# Side-chain choices in a minibinder for a CBS domain-containing protein

The target was a CBS domain-containing protein from Bacillales, with this sequence: MEVSRFLLSKDKVKYIPSSATMMEAMDLLEENHYSAVPIIDEQGRYVGTLSEGDLLWKLKHTFNFDLSTMAEVPLSSIKLYRHNESVVIDADMEDMLTLAADQNFVPVTDHDGIFLGIIRRRDIINYYNDGIMD

The starting design was an 88-residue minibinder: GFTAEDKQIIQQIKIAVWLARLILNGDVDYFTKEELKELFKKLMKKLEEDLKKLKKAAEKGGGILYKILEYYEKVMPELEKEYKKKFN

This is the structural model for those sequences.
């Protein structure tokens, strides 16, 4: 079984460019009810995962709770404490399943690190749950 | 339209409310309960300050700003009620 079986391709996934502001990231997370979103650089490479907790952590360390300054900070300048590890599209299923045990989604790249999409833990669980119940 | 200052005040209110809701309902597992309580209290204080600024802006600029103020004045006690449910 191939990793690509579970791929939710990039055109079906919400992601955010590393040049976006924290305000733009907040809007994306809120509009889509996401707890985390992949970050993609100008070359299309996966560079990390922004989580709700990363935004709250930034608030905790923002001088005098200056929310207007926080809103304009680019994501490229933010330290990310939760980082979803990615797999390459032709990785072994075992490697992908190991990451999915600890990550609610697994970013997928080509061999150059170009973001191809994600694999959702929910889709893996549903696939195996349906097979078990049959 | 809104002045640049009015837009900044509204943006700060929106951010404060979003972060307060994140504390109450979000995936914030690596924060302690005490950290979350402290952050929430600081956000509510900031929200109160920004609502006072919005009220001043509404007194100058009128109608639409009063509607925005009225909405967020309802949100603040709702957030405090949810805080007590979560942390009592």
């Amino acid at each position: 079984m191939e990793v690509s079986r579970f791929l939710l391709s990039k055109d079906k996934v919400k992601y955010i460019p590393s040049s976006a502001t924290m305000m733009e990231a907040m809007d994306l997370l809120e509009e889509n009810h996401y707890s985390a979103v992949p970050i993609i650089d100008e070359q299309g490479r996966y560079v990390g995962t922004l989580s709700e907790g990363d935004l709250l952590w930034k608030l905790k360390h923002t001088f005098n709770f200056d929310l207007s300054t926080m809103a304009e900070v680019p994501l490229s300048s933010i330290k990310l404490y939760r980082h979803n590890e990615s797999v390459v599209i032709d990785a072994d299923m075992e490697d992908m399943l190991t990451l999915a045990a600890d990550q609610n989604f697994v970013p997928v790249t080509d061999h150059d690190g170009i973001f191809l999409g994600i694999i959702r833990r929910r889709d893996i669980i549903n696939y195996y749950n349906d097979g078990i119940m049959d | 339209g809104f002045t640049a200052e009015d837009k900044q005040i509204i943006q700060q209110i929106k951010i404060a409310v979003w972060l307060a809701r994140l504390i109450l309902n979000g995936d914030v597992d690596y924060f302690t309960k005490e950290e979350l309580k402290e952050l929430f209290k600081k956000l509510m204080k900031k929200l109160e300050e920004d609502l006072k600024k919005l009220k001043k802006a509404a007194e100058k600029g009128g109608g639409i700003l009063y509607k925005i103020l009225e909405y967020y004045e309802k949100v603040m006690p709702e957030l405090e009620k949810e805080y007590k449910k979560k942390f009592n």

The site was mostly helical. Target residues Met23, Met26, Leu55, Leu56, Trp57, Leu59 and Phe65 offered nonpolar surface, while Asp27, Glu30, Glu52, Lys60 and Arg82 supplied charges. The binder met them with its first two helices and the connecting loop. All structures and outcomes here were computed rather than measured, so experiments might disagree.

## 1. L22F and L39R

Binder Leu22, in helix 1, rested against target Glu52, while Leu39, in helix 2, touched target Leu56, Lys60 and Phe65. Once both mutations were in the sequence, predicted affinity was lower, and the starting design was kept. No reliable binding geometry emerged. Either the bulky ring or a positive charge near target Lys60 could have been responsible.

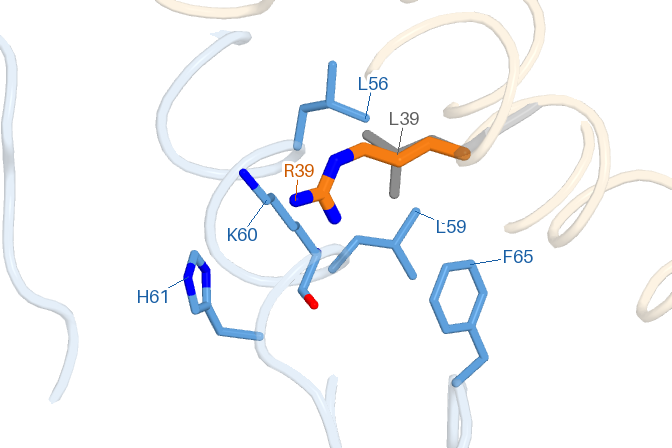
L39R overlaid on the earlier pose, with the old side chain gray, the new one orange, and target Leu56, Lys60 and Phe65 blue. Here and below, any dashes link polar atoms that lie close in one sampled model; a bond that most other predictions lack is treated as absent in the text.

## 2. L22N

This mutant replaced only the binder leucine beside target Glu52. Assuming the binder acquired L22N, the complex was expected to be less stable. Its arrangement was uncertain, but asparagine, though similar in size, probably lacked the nonpolar surface to cover the glutamate's carbon chain.

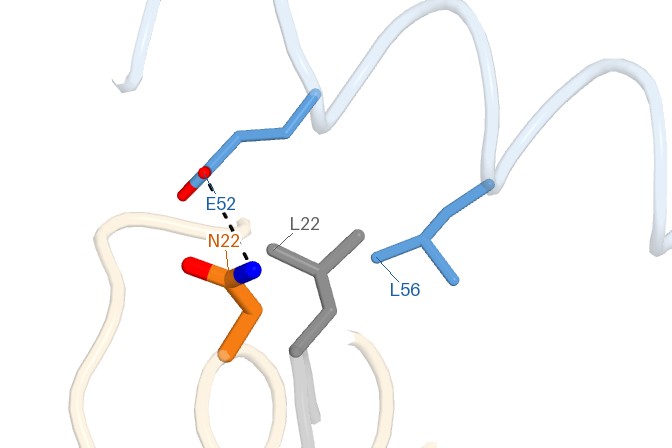
L22N beside target Glu52 and Leu56.

## 3. D27Q and Y30A

In the binder's loop, Asp27 made a backbone hydrogen bond to target Glu52 and a salt bridge with Arg82. Binder Tyr30 hydrogen-bonded to the backbone of target Gly53 and Asp54 and touched Gly53 and Trp57. Incorporating both mutations was predicted to reduce affinity. The mutant could not be placed reliably, and losing the charge, the tyrosine's hydrogen bonds or both may have mattered.

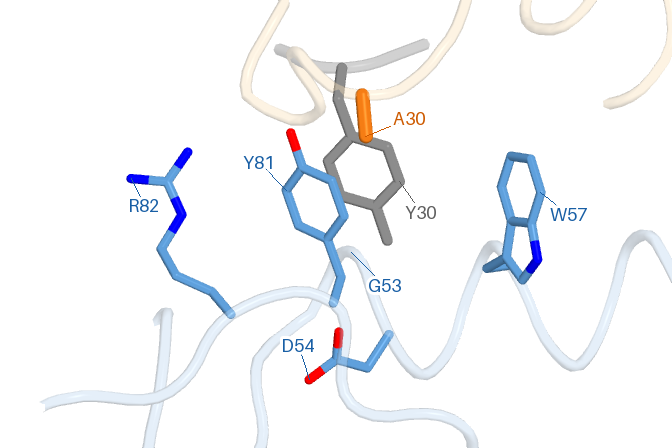
Y30A near target Gly53, Asp54 and Trp57.

## 4. L22Y and G26L

Binder Leu22 lay against target Glu52, which the binder's loop residue Gly26 only grazed. With both mutations in the sequence, computed affinity was lower. No dependable structure resulted. Two larger side chains may have crowded Glu52, or the loop may have needed glycine's flexibility.

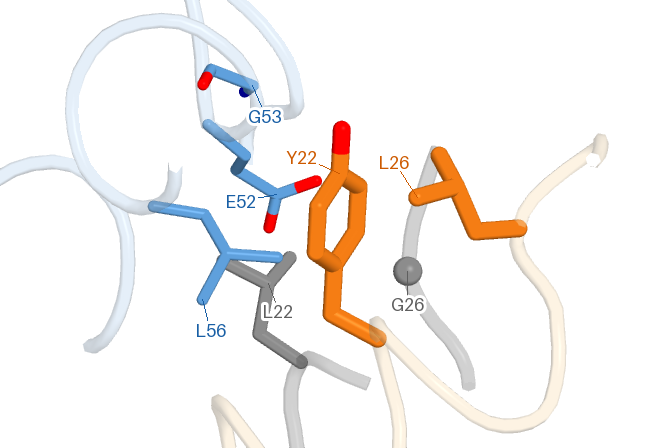
L22Y and G26L beside target Glu52, Gly53 and Leu56.

## 5. K14R

Binder Lys14, in helix 1, touched target Met23 and formed a salt bridge with target Asp27. Assuming the binder acquired K14R, the complex was predicted to be more stable, and this mutant became the best design so far.

Arg14 paired with both Asp27 and Glu30 of the target, probably because its broad guanidinium group could span two carboxylates. That apparently outweighed losing the Met23 contact, binder Gln8's hydrogen bond to target Ser68, and binder Ile15's contact with target Ala71.

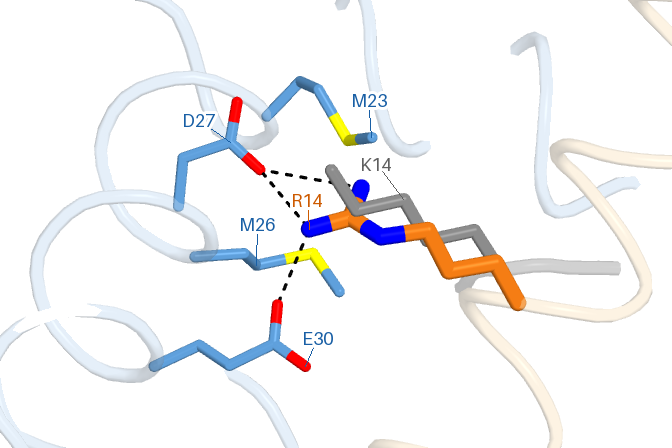
K14R near target Met23, Asp27 and Glu30.

## 6. Q8M and L22N

With K14R carried forward, binder Gln8 in helix 1 only brushed target Ser68, and Leu22 still met target Glu52. Incorporating Q8M and L22N sharply reduced predicted affinity and left the binding geometry unclear. L22N had already been unfavorable alone, so it probably contributed, while methionine's share remained unknown.

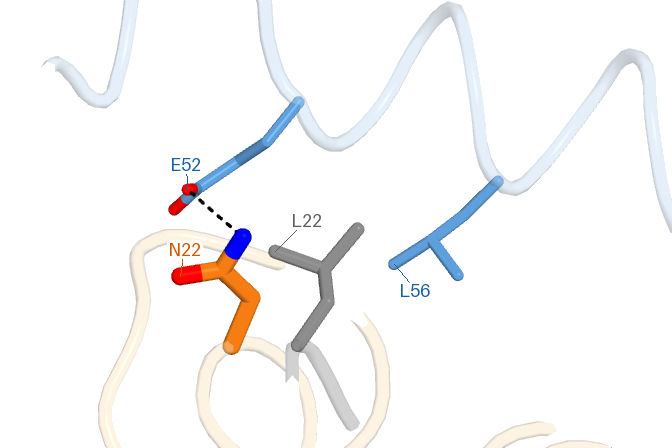
L22N with target Glu52 and Leu56.

## 7. F31H and L43F

Binder Phe31, in the loop, nestled against target Gly53, Leu56 and Trp57, while Leu43 in helix 2 touched target Leu59. Once these mutations were present, predicted affinity was much lower. The new contacts could not be established. A more polar ring may have suited the hydrophobic patch poorly, or Phe43 may have been too bulky.

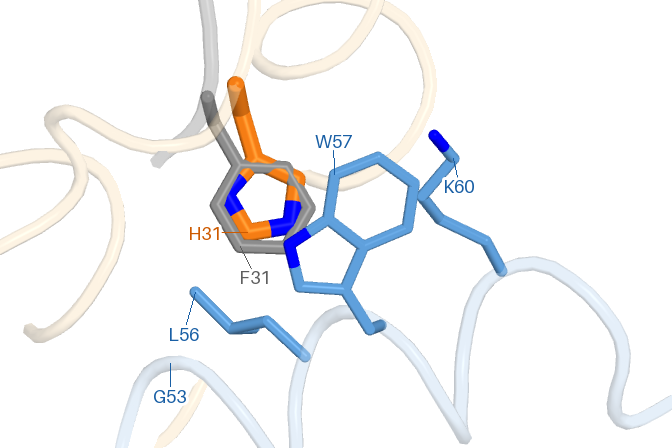
F31H near target Gly53, Leu56 and Trp57.

## 8. R14V

Binder Arg14 bridged target Asp27 and Glu30. Assuming the binder took on R14V, the complex was expected to be far less stable. Although no trustworthy structure emerged, short, uncharged valine could form neither salt bridge, which likely explained the loss.

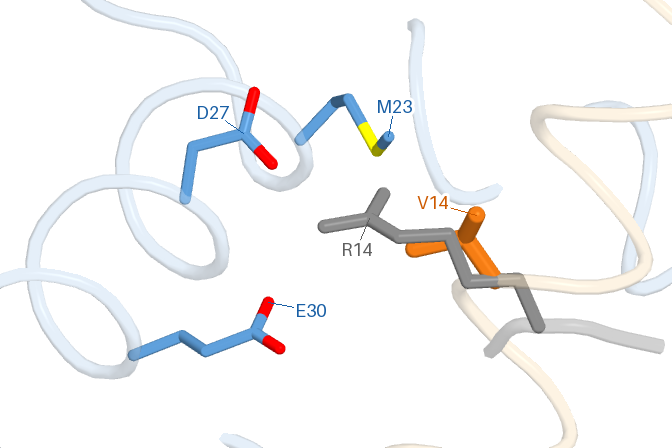
R14V with target Met23, Asp27 and Glu30.

## 9. L22K

This mutation put a positive charge where binder Leu22 touched target Glu52. Incorporating L22K was predicted to reduce affinity, and the binder's placement was uncertain. A possible charge pair was apparently a poor exchange for leucine's compact nonpolar surface.

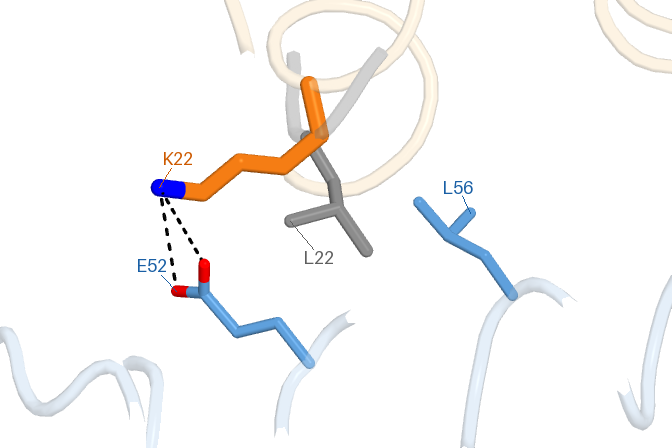
L22K beside target Glu52 and Leu56.

## 10. Q8W

Binder Gln8 made only glancing contact with target Ser68. Once Q8W was in the sequence, computed affinity was lower. Without a reliable structure, the contacts offered no explanation, though a large indole ring may have fitted poorly at this polar edge.

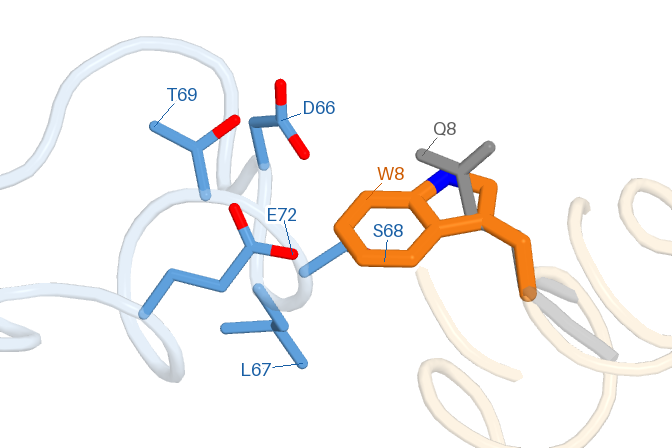
Q8W overlaid on the earlier pose, near target Asp66, Ser68 and Glu72.

## 11. L22H

Here an imidazole ring replaced the binder's leucine side chain next to target Glu52. Assuming the binder acquired L22H, the modelled complex was much less stable. Its geometry was unresolved, but a rigid, polar ring plausibly mismatched this spot in both shape and chemistry.

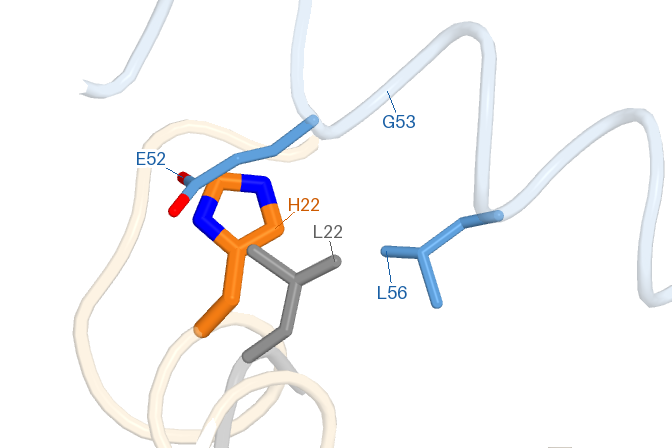
L22H near target Glu52, Gly53 and Leu56.

## 12. L22R

Binder Leu22, lying against target Glu52, became arginine. Incorporating L22R reduced predicted affinity, so the K14R mutant remained the best design so far.

Arg22 kept the contact and added a salt bridge to Glu52. Binder Gln11 gained a hydrogen bond to target Asp27, and binder Ile15 and Leu19 reached target Glu30 and Leu56, respectively. However, Ile15 lost target Met23 and Leu67, and binder Trp18 lost target Leu55. The gains seemingly did not repay that lost hydrophobic packing.

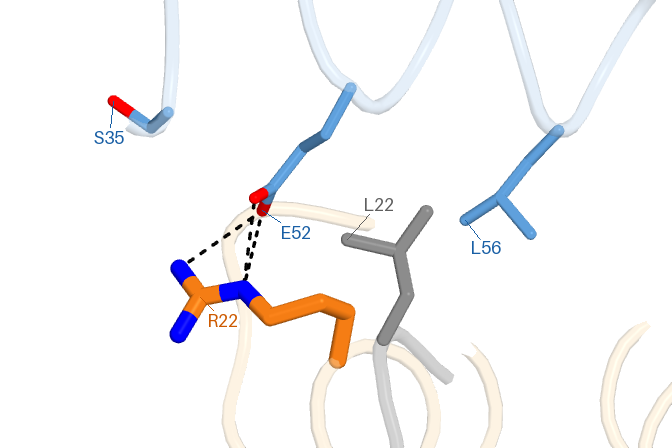
L22R with target Ser35, Glu52 and Leu56.

## 13. R14E and F31D

Binder Arg14 paired with target Asp27 and Glu30, while Phe31 covered target Gly53, Leu56 and Trp57. With both mutations in the sequence, predicted affinity was far lower, and no convincing arrangement was found. Glu14 probably repelled the target's acids, and Asp31 would be costly to bury against nonpolar surface, but the effects were not separated.

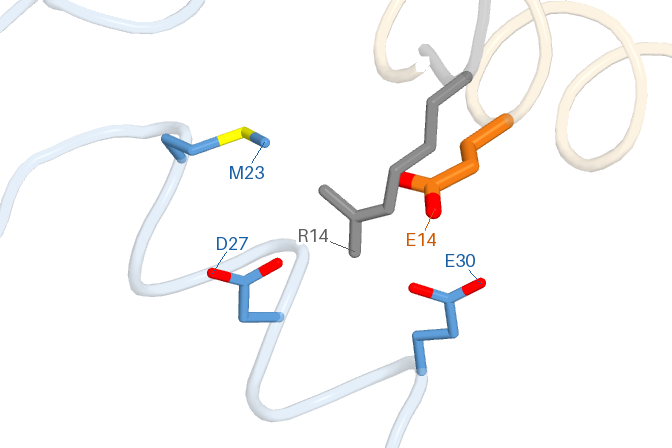
R14E overlaid on the earlier pose, near target Met23, Asp27 and Glu30.

## 14. L22V and Y30Q

In the best design so far, binder Leu22 touched target Glu52, and Tyr30 leaned on target Gly53 and Tyr81. Assuming the binder acquired both mutations, the complex was predicted to be far more stable. Both were carried forward alongside K14R.

Val22 and Gln30 preserved those contacts, and Gln30 added a hydrogen bond to the Gly53 backbone. Binder Ile15 and Leu19 gained target Met70 and Leu56, respectively, while binder Gln12, Val28 and Leu39 lost their respective contacts with target Ser68, Leu56 and Leu59. Smaller side chains may have let helix 1 settle more snugly, but neither mutation could be credited alone.

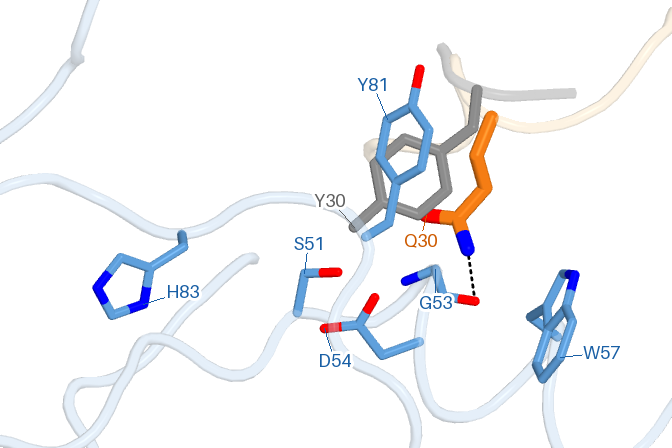
Y30Q near target Gly53, Asp54 and Tyr81.

## 15. L19F

Binder Leu19, in helix 1, touched target Leu56 and Leu59. Incorporating L19F was predicted to boost affinity, making this mutant the best design so far. Phe19 retained both contacts and also reached target Leu55 and Met70, suggesting that its ring filled hydrophobic space that leucine had left open.

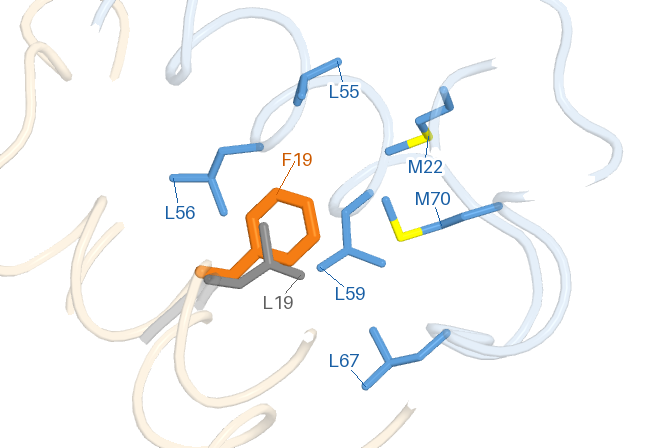
L19F among target Leu55, Leu56, Leu59 and Met70.

## 16. F31P and L43A

Binder Phe31 sat against target Gly53, Leu56 and Trp57, and Leu43 now touched target Phe65. Once both mutations were in the sequence, predicted affinity was much lower, and neither was kept.

Ala43 still reached Phe65, but Pro31 retained only Trp57. Binder Asp27 lost its hydrogen bond to target Glu52, and binder Gln30 lost both its bond and its packing with target Gly53. New contacts from binder Gln12 to target Leu67 and binder Val28 to Gly53 did not compensate. Proline may have distorted the loop, although alanine could also have contributed.

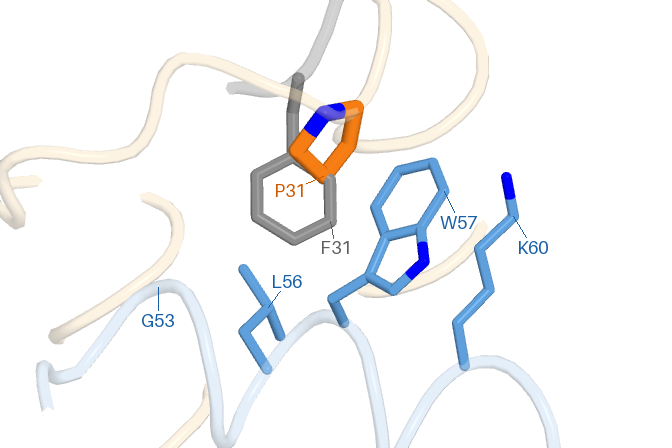
F31P near target Gly53, Leu56 and Trp57.

## What the target wanted from a binder

The best design overall was mutant 15, which carried K14R, L19F, L22V and Y30Q: GFTAEDKQIIQQIRIAVWFARVILNGDVDQFTKEELKELFKKLMKKLEEDLKKLKKAAEKGGGILYKILEYYEKVMPELEKEYKKKFN

It was predicted to bind far better than the starting design, and its interface was modelled with confidence.

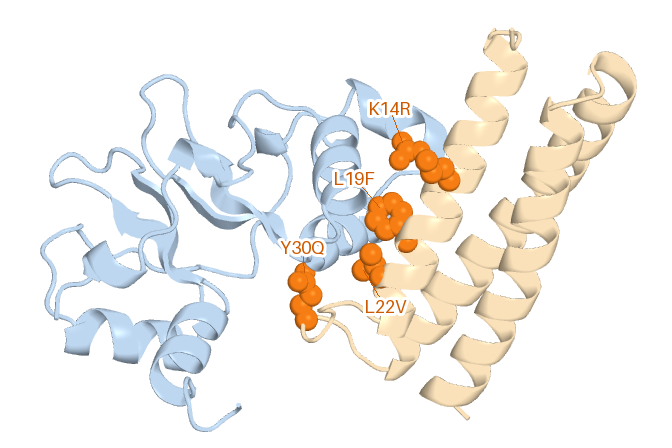
The final complex, with the target pale blue, the binder pale orange and the side chains that differ from the start as orange spheres.

Along binder helix 1, the predictions favored a hydrophobic face of Ile15, Trp18, Phe19 and Ile23 against the target's methionines and leucines, with an aromatic ring preferred over leucine at position 19. Binder position 14 did best with arginine, which reached both target Asp27 and Glu30. Position 22 favored a compact aliphatic residue despite the charge on target Glu52.

In the binder's loop, the favored design used Asp27 to pair with target Arg82, Gln30 to hydrogen-bond to the target backbone, and Phe31 to cover target Leu56 and Trp57. Gln30 and Val22 were supported only as a pair. On helix 2, binder Glu35 paired with target Lys60, while Leu39, Lys42, Leu43 and Lys46 gathered around target Phe65.

The predictions argued against removing the binder's positive charge at position 14, placing polar or positively charged residues at 22, or putting tryptophan at 8. Less directly, because the evidence came from double mutants, they also discouraged phenylalanine or tyrosine at 22 and histidine, aspartate or proline at 31.